# Nanobody substitutions at an acylphosphatase interface

Target, acylphosphatase from Jeotgalibaca: MENVKIVVQGKVQGVGFRYHTKTLADQIGILGTVENQSDGSVLIHASSNKEDLQTFVSQLKNKKPSFAVIDDVTVTTENDLPNYNSFKIVYP

Starting nanobody (VHH): QVQLQESGGGLVQAGGSLRLSCAASGSTISNYAAGWYRQAPGKQREFVAISLDDESQYAGSVKGRFTISRDNAKNTVYLQMNSLEPEDTAVYYCNVDTSRSDYWGQGTQVTVSA

Structure prediction before any mutation:
Amino acid sequence: MENVKIVVQGKVQGVGFRYHTKTLADQIGILGTVENQSDGSVLIHASSNKEDLQTFVSQLKNKKPSFAVIDDVTVTTENDLPNYNSFKIVYP
Amino acid sequence: QVQLQESGGGLVQAGGSLRLSCAASGSTISNYAAGWYRQAPGKQREFVAISLDDESQYAGSVKGRFTISRDNAKNTVYLQMNSLEPEDTAVYYCNVDTSRSDYWGQGTQVTVSA
């Protein structure tokens, strides 16, 4: 079980990206959250095995909505994420 | 904040057509991604179509049969559904993705009989 923080920068808010993220997460079996941040980025907390997390990050880039423009994806290992039992969109 | 109201659902025979409408109030939605999702009994809500900036994207299962469109003067999004099949039976939901939140309508039932 690996925990990661993923920050996605670009034209990624207001383009259906959060629901796209949840759909991919549910298909792969990723647990966690996705939320829009005030700086225009999208923050994802994700928990799964290493192989599924690698697939998830790849598909975020390759299966994104056509309107979304991804400028950068930063993935950082996290050790103190909650024990998620689903993948949810979170609102501030 | 945005309020969304779907209409146009109903019972139709296979091969028939329906046009769904999603009227938005509270804010103009022309600059946001707006789309349609559906949920059949016992299944997860699935993507159907999405529109932004005069571009559209469709689920593979509906491509060529369904058309999303907008009337910005009426602040409304439409889904024209042609060549309906029993497998299209679901509650159809309108969605608007703003930078602050997602907004959803209450849904409209579409039932396609053989």
């Amino acid at each position: 079980m690996e925990n990661v923080k993923i920050v996605v920068q670009g034209k990624v808010q207001g383009v259906g990206f959060r629901y796209h993220t949840k759909t991919l997460a549910d298909q792969i079996g990723i647990l966690g959250t996705v939320e829009n941040q005030s700086d225009g980025s999208v923050l994802i907390h994700a928990s799964s095995n290493k192989e599924d997390l690698q697939t998830f990050v790849s598909q975020l880039k390759n299966k994104k909505p056509s309107f979304a423009v991804i400028d950068d994806v930063t993935v950082t290992t996290e050790n103190d994420l909650p024990n998620y039992n689903s993948f949810k969109i979170v609102y501030p | 904040q945005v309020q969304l109201q779907e209409s146009g659902g109903g019972l139709v025979q296979a091969g028939g057509s329906l046009r769904l409408s999603c009227a938005a109030s509270g804010s103009t939605i022309s600059n946001y991604a707006a789309g349609w999702y559906r949920q059949a009994p016992g299944k997860q809500r699935e993507f159907v179509a999405i529109s932004l900036d005069d571009e559209s994207q469709y689920a593979g299962s509906v491509k060529g049969r369904f058309t999303i469109s907008r009337d910005n003067a009426k602040n409304t999004v439409y889904l024209q559904m042609n060549s309906l099949e029993p497998e299209d039976t679901a509650v159809y939901y309108c969605n608007v993705d703003t930078s602050r939140s997602d907004y959803w309508g209450q849904g409209t039932q579409v039932t396609v009989s053989a």

The site centres on the target's Gln13–Gly16 loop and the helix that follows, including Arg18 and Tyr19. Target Ser66 and Phe67 flank it, as do the C-terminal Tyr91 and Pro92. Residues are numbered sequentially along each chain, without an antibody numbering scheme.

All structures and outcomes here are computed predictions, with no measured affinities behind them. Each variant is compared with the template, meaning the best design up to that point.

## CDR1 and CDR3 at the Gln13–Gly16 loop

Problem: How does A33V, in the binder's CDR1, compare with the starting design?

Solution: It scores below the start and is dropped. Ala33 rests against target Val15, but the valine variant cannot be placed reliably on the target. Branching close to the backbone may be awkward here, though there are no dependable contacts to confirm it.

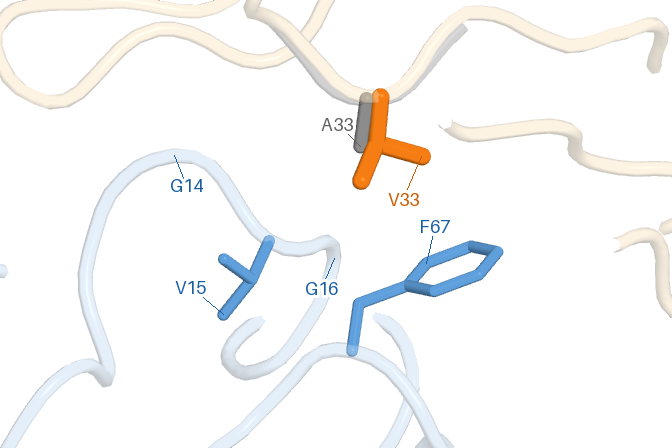
A33V near target Gly14, Val15, Gly16 and Phe67, with the old side chain in gray, the new one in orange and target residues in blue. Here and below, any dashes link polar atoms that lie close in one sampled model; a bond that most other predictions lack is treated as absent in the text.

Problem: What does S99K do in CDR3?

Solution: This variant scores above the start and becomes the template. Ser99 makes a backbone hydrogen bond to target Asn36. Lys99 keeps it, adds another to target Arg18 and lies against Gln13 and Gly14, so its long side chain probably helps by covering the loop. Elsewhere, binder Gln57 gains contact with target Phe67, while binder Arg45 loses its bond to target Tyr19.

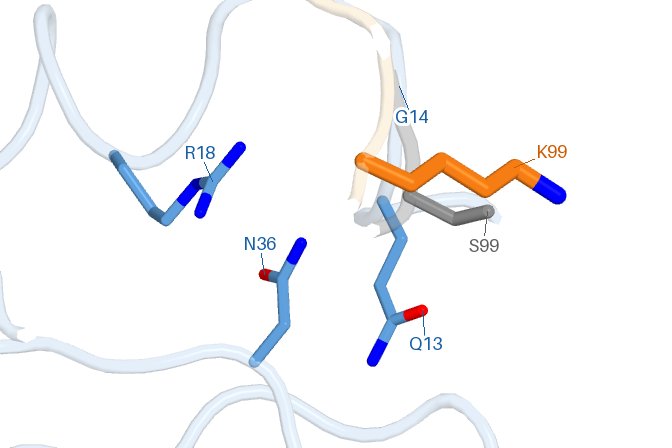
S99K beside target Gln13, Gly14, Arg18 and Asn36.

Problem: How does K99R fare at the same position?

Solution: It comes out level with the template, so Lys99 stays. Arginine reproduces the packing on target Gln13 and Gly14 and both backbone bonds. Either long, basic side chain appears to serve.

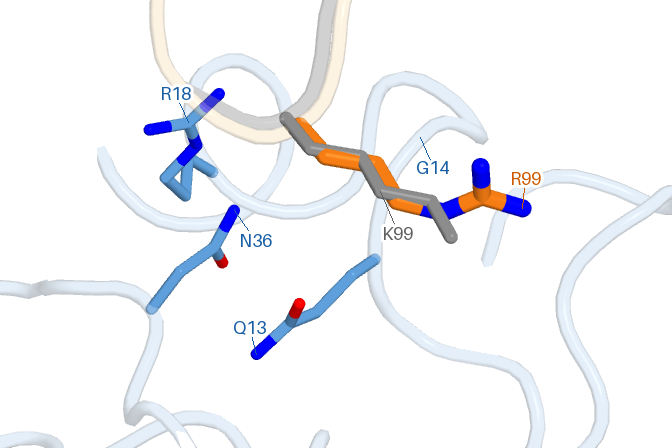
K99R beside target Gln13, Gly14, Arg18 and Asn36.

Problem: What is the effect of A33L in CDR1?

Solution: The result is about the same, and the template keeps alanine. Ala33 now only grazes target Gly14 and Val15, whereas leucine nestles against Val15 and Phe67. The position evidently has room for a larger hydrophobic group, although the added contact brings no clear gain.

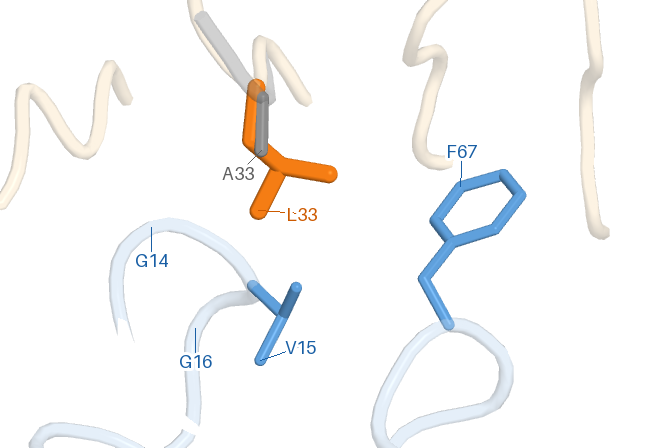
A33L near target Gly14, Val15, Gly16 and Phe67.

## CDR2 and CDR3 on the flanks of the site

Problem: How does Q57D, in CDR2, affect the design?

Solution: The variant scores above the template and replaces it. Gln57 lies against target Ser66 and Phe67. The shorter aspartate gives up Phe67 but hydrogen-bonds to Ser66 while still packing against it, and a carboxylate is a good partner for a serine hydroxyl. Binder Gln44 also gains a bond to the backbone of target Thr23.

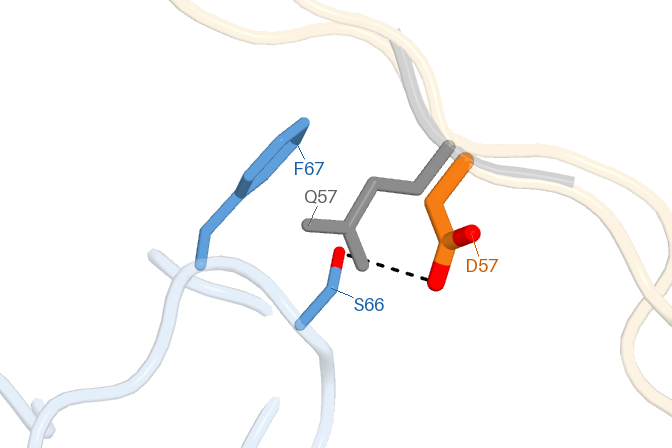
Q57D beside target Ser66 and Phe67.

Problem: What happens with D57T?

Solution: It scores below the template, and Asp57 remains. Threonine both touches and hydrogen-bonds to target Ser66, so local contacts do not explain the drop. Farther off, the binder loses Gln44's bond to target Thr23 and Arg100's contact with target Pro92, while its Asp102 gains a salt bridge to target Arg18.

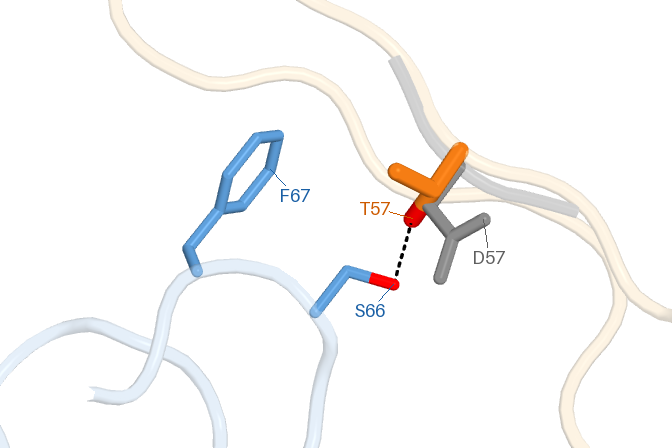
D57T beside target Ser66 and Phe67.

Problem: Where does R100F, in CDR3, leave the design?

Solution: Below the template, which keeps Arg100. Both side chains rest on target Pro92, and the variant even gains the salt bridge from binder Asp102 to target Arg18. The contacts offer no explanation, but a flexible, charged residue may suit the target's chain end better than a hydrophobic ring.

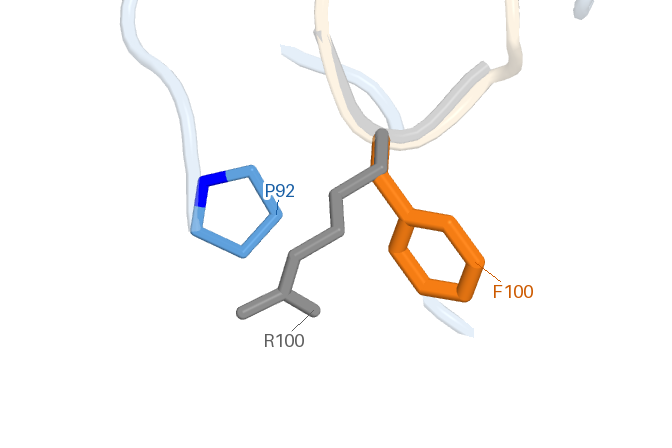
R100F beside target Pro92.

Problem: What does S56F do in CDR2?

Solution: It makes no clear difference and is not kept. Serine and phenylalanine each merely brush target Phe67, so the new ring finds little to bury itself against.

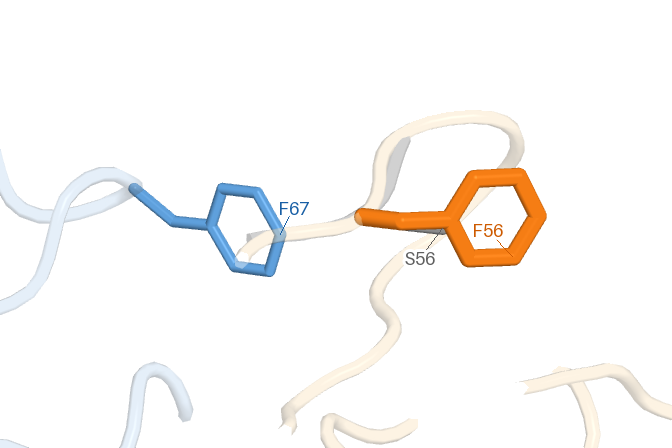
S56F near target Phe67.

Problem: How do D57N in CDR2 and D102Q in CDR3 fare together?

Solution: The pair scores far below the template and is discarded. Asn57 loses the hydrogen bond to target Ser66 and hardly reaches it. Gln102 still lies against target Tyr91 but lacks the aspartate's hydrogen bond to it. Binder Gln44 also lets go of target Thr23. Replacing two carboxylates with neutral amides plausibly loosens both flanks, but the cost cannot be divided between the substitutions.

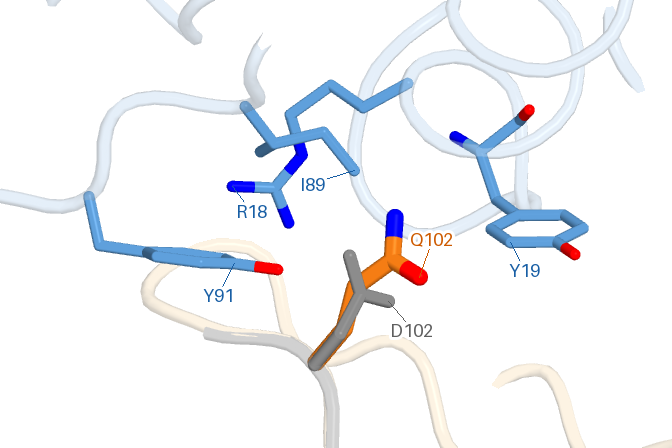
D102Q near target Arg18, Tyr19, Ile89 and Tyr91.

Problem: What is the outcome of D57Y?

Solution: This variant falls far below the template, so aspartate stays. Tyrosine packs against target Ser66 and Phe67 but forfeits the hydrogen bond to Ser66. Binder Gln44 loses target Thr23, and binder Asp102 gains its bridge to target Arg18. A bulky ring seems a poor exchange for a compact polar partner to the serine.

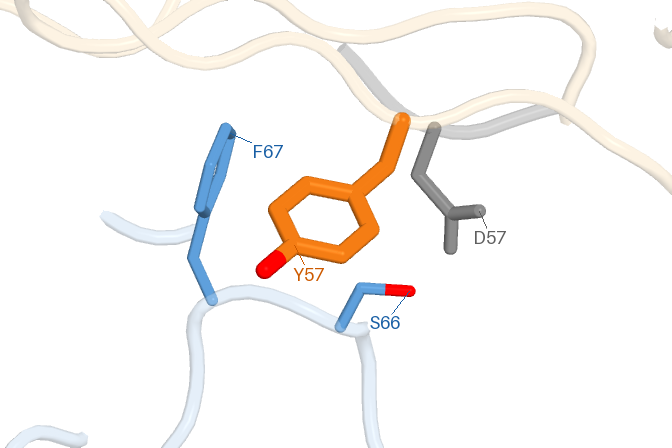
D57Y beside target Ser66 and Phe67.

Problem: What comes of combining L52F in CDR2 with R100D in CDR3?

Solution: The combination scores below the template and is set aside. Leu52 touches only target Phe67, while Phe52 also reaches Lys11 and Val15. Binder Asp57 gains a bond to the backbone of target Ser66. On the other flank, Asp100 gives up arginine's packing on target Pro92, and binder Ser101 slips off target Tyr91. Binder Gln44 loses its bonds to target Thr23 and Gln27. These losses may outweigh the gains, though neither substitution is tested alone.

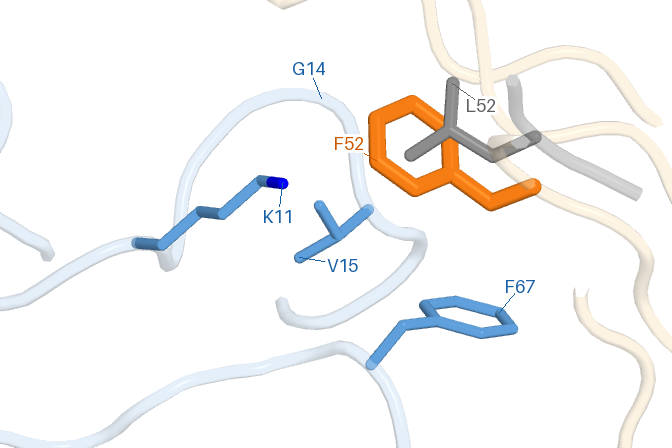
L52F near target Lys11, Gly14, Val15 and Phe67.

## The central loop and neighbouring Phe67

Problem: How does the design respond to D97L in CDR3?

Solution: It scores far below the template, and Asp97 is retained. The aspartate touches target Gly14, hydrogen-bonds to the Gly16 backbone and forms a salt bridge with Arg18. Leucine packs on Gly14 and Val15 but can make neither polar interaction. Binder Lys99 also loses its hold on target Gly14 and Arg18, and binder Gln44 its bond to target Thr23. Binder Asp102 picks up a bridge to Arg18, apparently without compensating. The loop seems to need an anion at this spot.

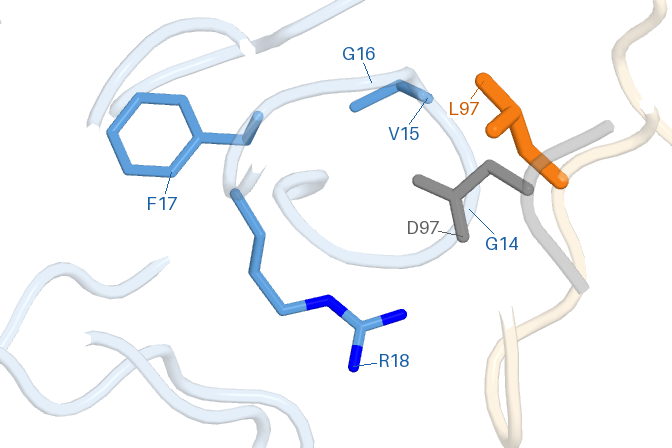
D97L beside target Gly14, Val15, Gly16, Phe17 and Arg18.

Problem: How do L52Y and D57N, both in CDR2, compare with the template?

Solution: Together they score below it, and neither is carried forward. Tyr52 extends beyond target Phe67 to Lys11 and Val15. Asn57 touches target Pro65 and bonds to both the side chain and backbone of Ser66, and binder Ala33 gains a backbone bond to target Gly14. These richer contacts do not account for the decline. The loss of binder Gln44's bonds to target Thr23 and Gln27, or of the charge at 57, may contribute.

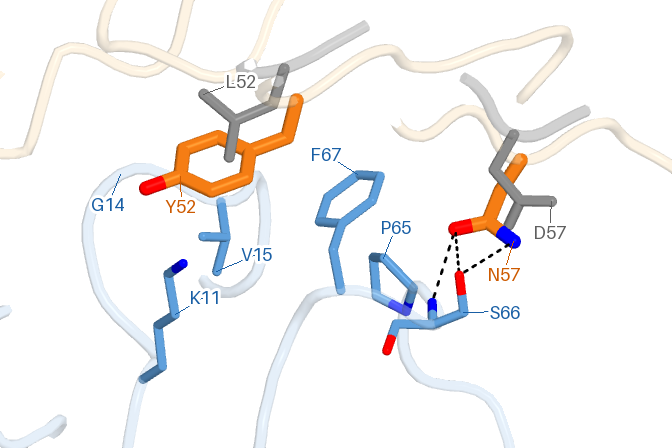
L52Y and D57N near target Lys11, Gly14, Val15, Pro65, Ser66 and Phe67.

Problem: What does K99S do in the current template?

Solution: It scores below the template, which keeps lysine. Serine preserves the backbone bonds to target Arg18 and Asn36 and adds a bond to the Gly14 backbone, but no longer packs on Gln13 and Gly14. Binder Gln44 loses target Thr23, and binder Asp102 bridges to target Arg18. Since both backbone bonds survive, lysine's advantage probably comes from its side chain.

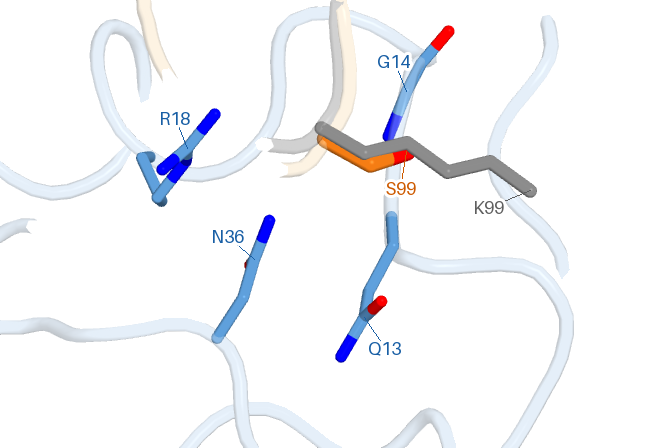
K99S beside target Gln13, Gly14, Arg18 and Asn36.

Problem: What is the effect of A33L in CDR1 together with I50T in CDR2?

Solution: This variant scores above the template, and both substitutions are carried forward. Leu33 packs on target Val15 and Phe67, which alanine scarcely engages, and Thr50 keeps isoleucine's contact with Phe67. Binder Asp102 gains the bridge to target Arg18, while binder Gln44 loses target Thr23. A33L alone is neutral in an earlier template, so the smaller threonine may make room for leucine, but I50T is never tested separately.

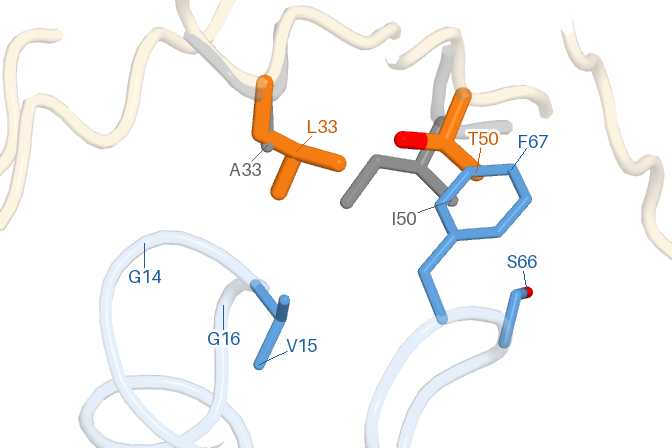
A33L and I50T near target Gly14, Val15, Gly16, Ser66 and Phe67.

## CDR3 at the target's C-terminus

Problem: How does S101Y fare in CDR3?

Solution: It scores above the template and takes its place. Serine and tyrosine both lie against target Tyr91, and no new partner appears. The likely benefit is the broader surface that one aromatic ring offers another.

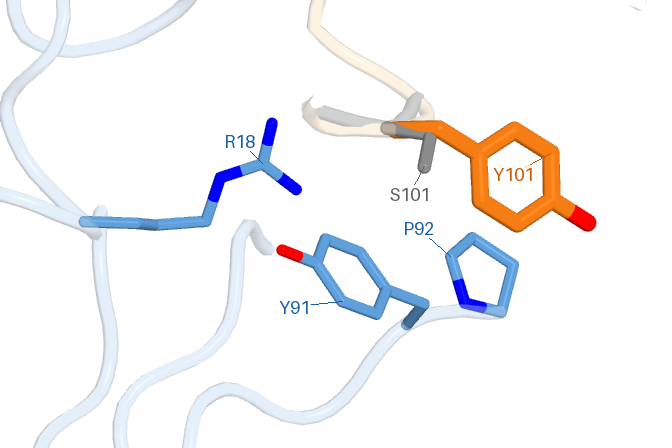
S101Y near target Arg18, Tyr91 and Pro92.

Problem: What does R100Y do next door?

Solution: The variant scores below the template, so Arg100 stays. Tyrosine retains the backbone hydrogen bond to target Arg18 but loses contact with Pro92. Phenylalanine keeps that contact and also falls short, so arginine's charge or flexibility may be what matters.

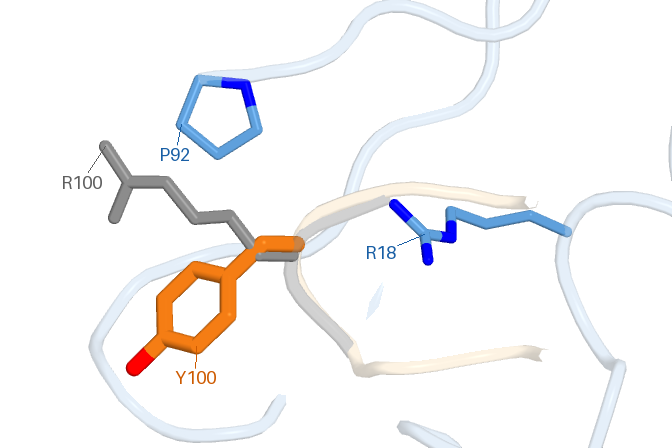
R100Y near target Arg18 and Pro92.

## The whole interface

The best design carries A33L, I50T, Q57D, S99K and S101Y. It scores far above the start, and its interface is predicted with confidence.

Final sequence: QVQLQESGGGLVQAGGSLRLSCAASGSTISNYLAGWYRQAPGKQREFVATSLDDESDYAGSVKGRFTISRDNAKNTVYLQMNSLEPEDTAVYYCNVDTKRYDYWGQGTQVTVSA

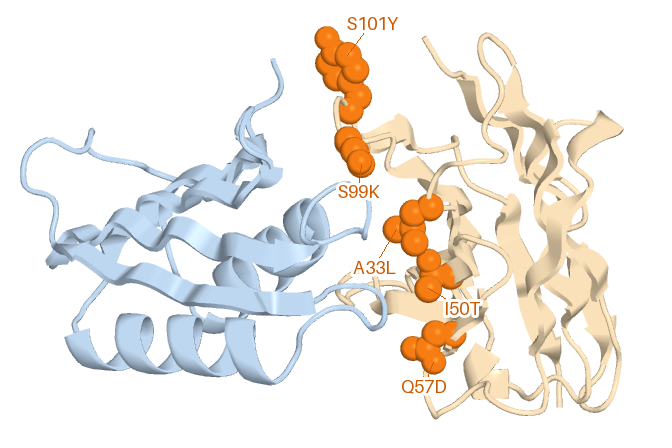
The final complex, with the target in pale blue, the binder in pale orange and side chains that differ from the start as orange spheres.

At the centre of this target, the predictions favor an aspartate at binder position 97, facing target Gly16 and Arg18, and a long basic residue at 99 to cover target Gln13 and Gly14. At the target's C-terminus, they favor binder Arg100 against Pro92 and binder Tyr101 against Tyr91. Binder Asp102 links target Tyr91 and Arg18.

On the other flank, they favor binder Asp57 for target Ser66, and Leu33 paired with Thr50 beside target Phe67, which binder Leu52 and Glu55 also contact. Framework Tyr37 and Trp104 on target Tyr19, and Gln44 on target Gln27, complete the modelled interface but are never varied.

The predictions disfavor leucine at 97, serine at 99, valine at 33, threonine or tyrosine at 57 and aromatic rings at 100. Rings at 52 and amides at 57 or 102 fall short only in paired substitutions, so the case against them is less certain. Extra contact alone is a poor guide to predicted binding, and the costliest variants all give up an aspartate and its hydrogen bond to the target.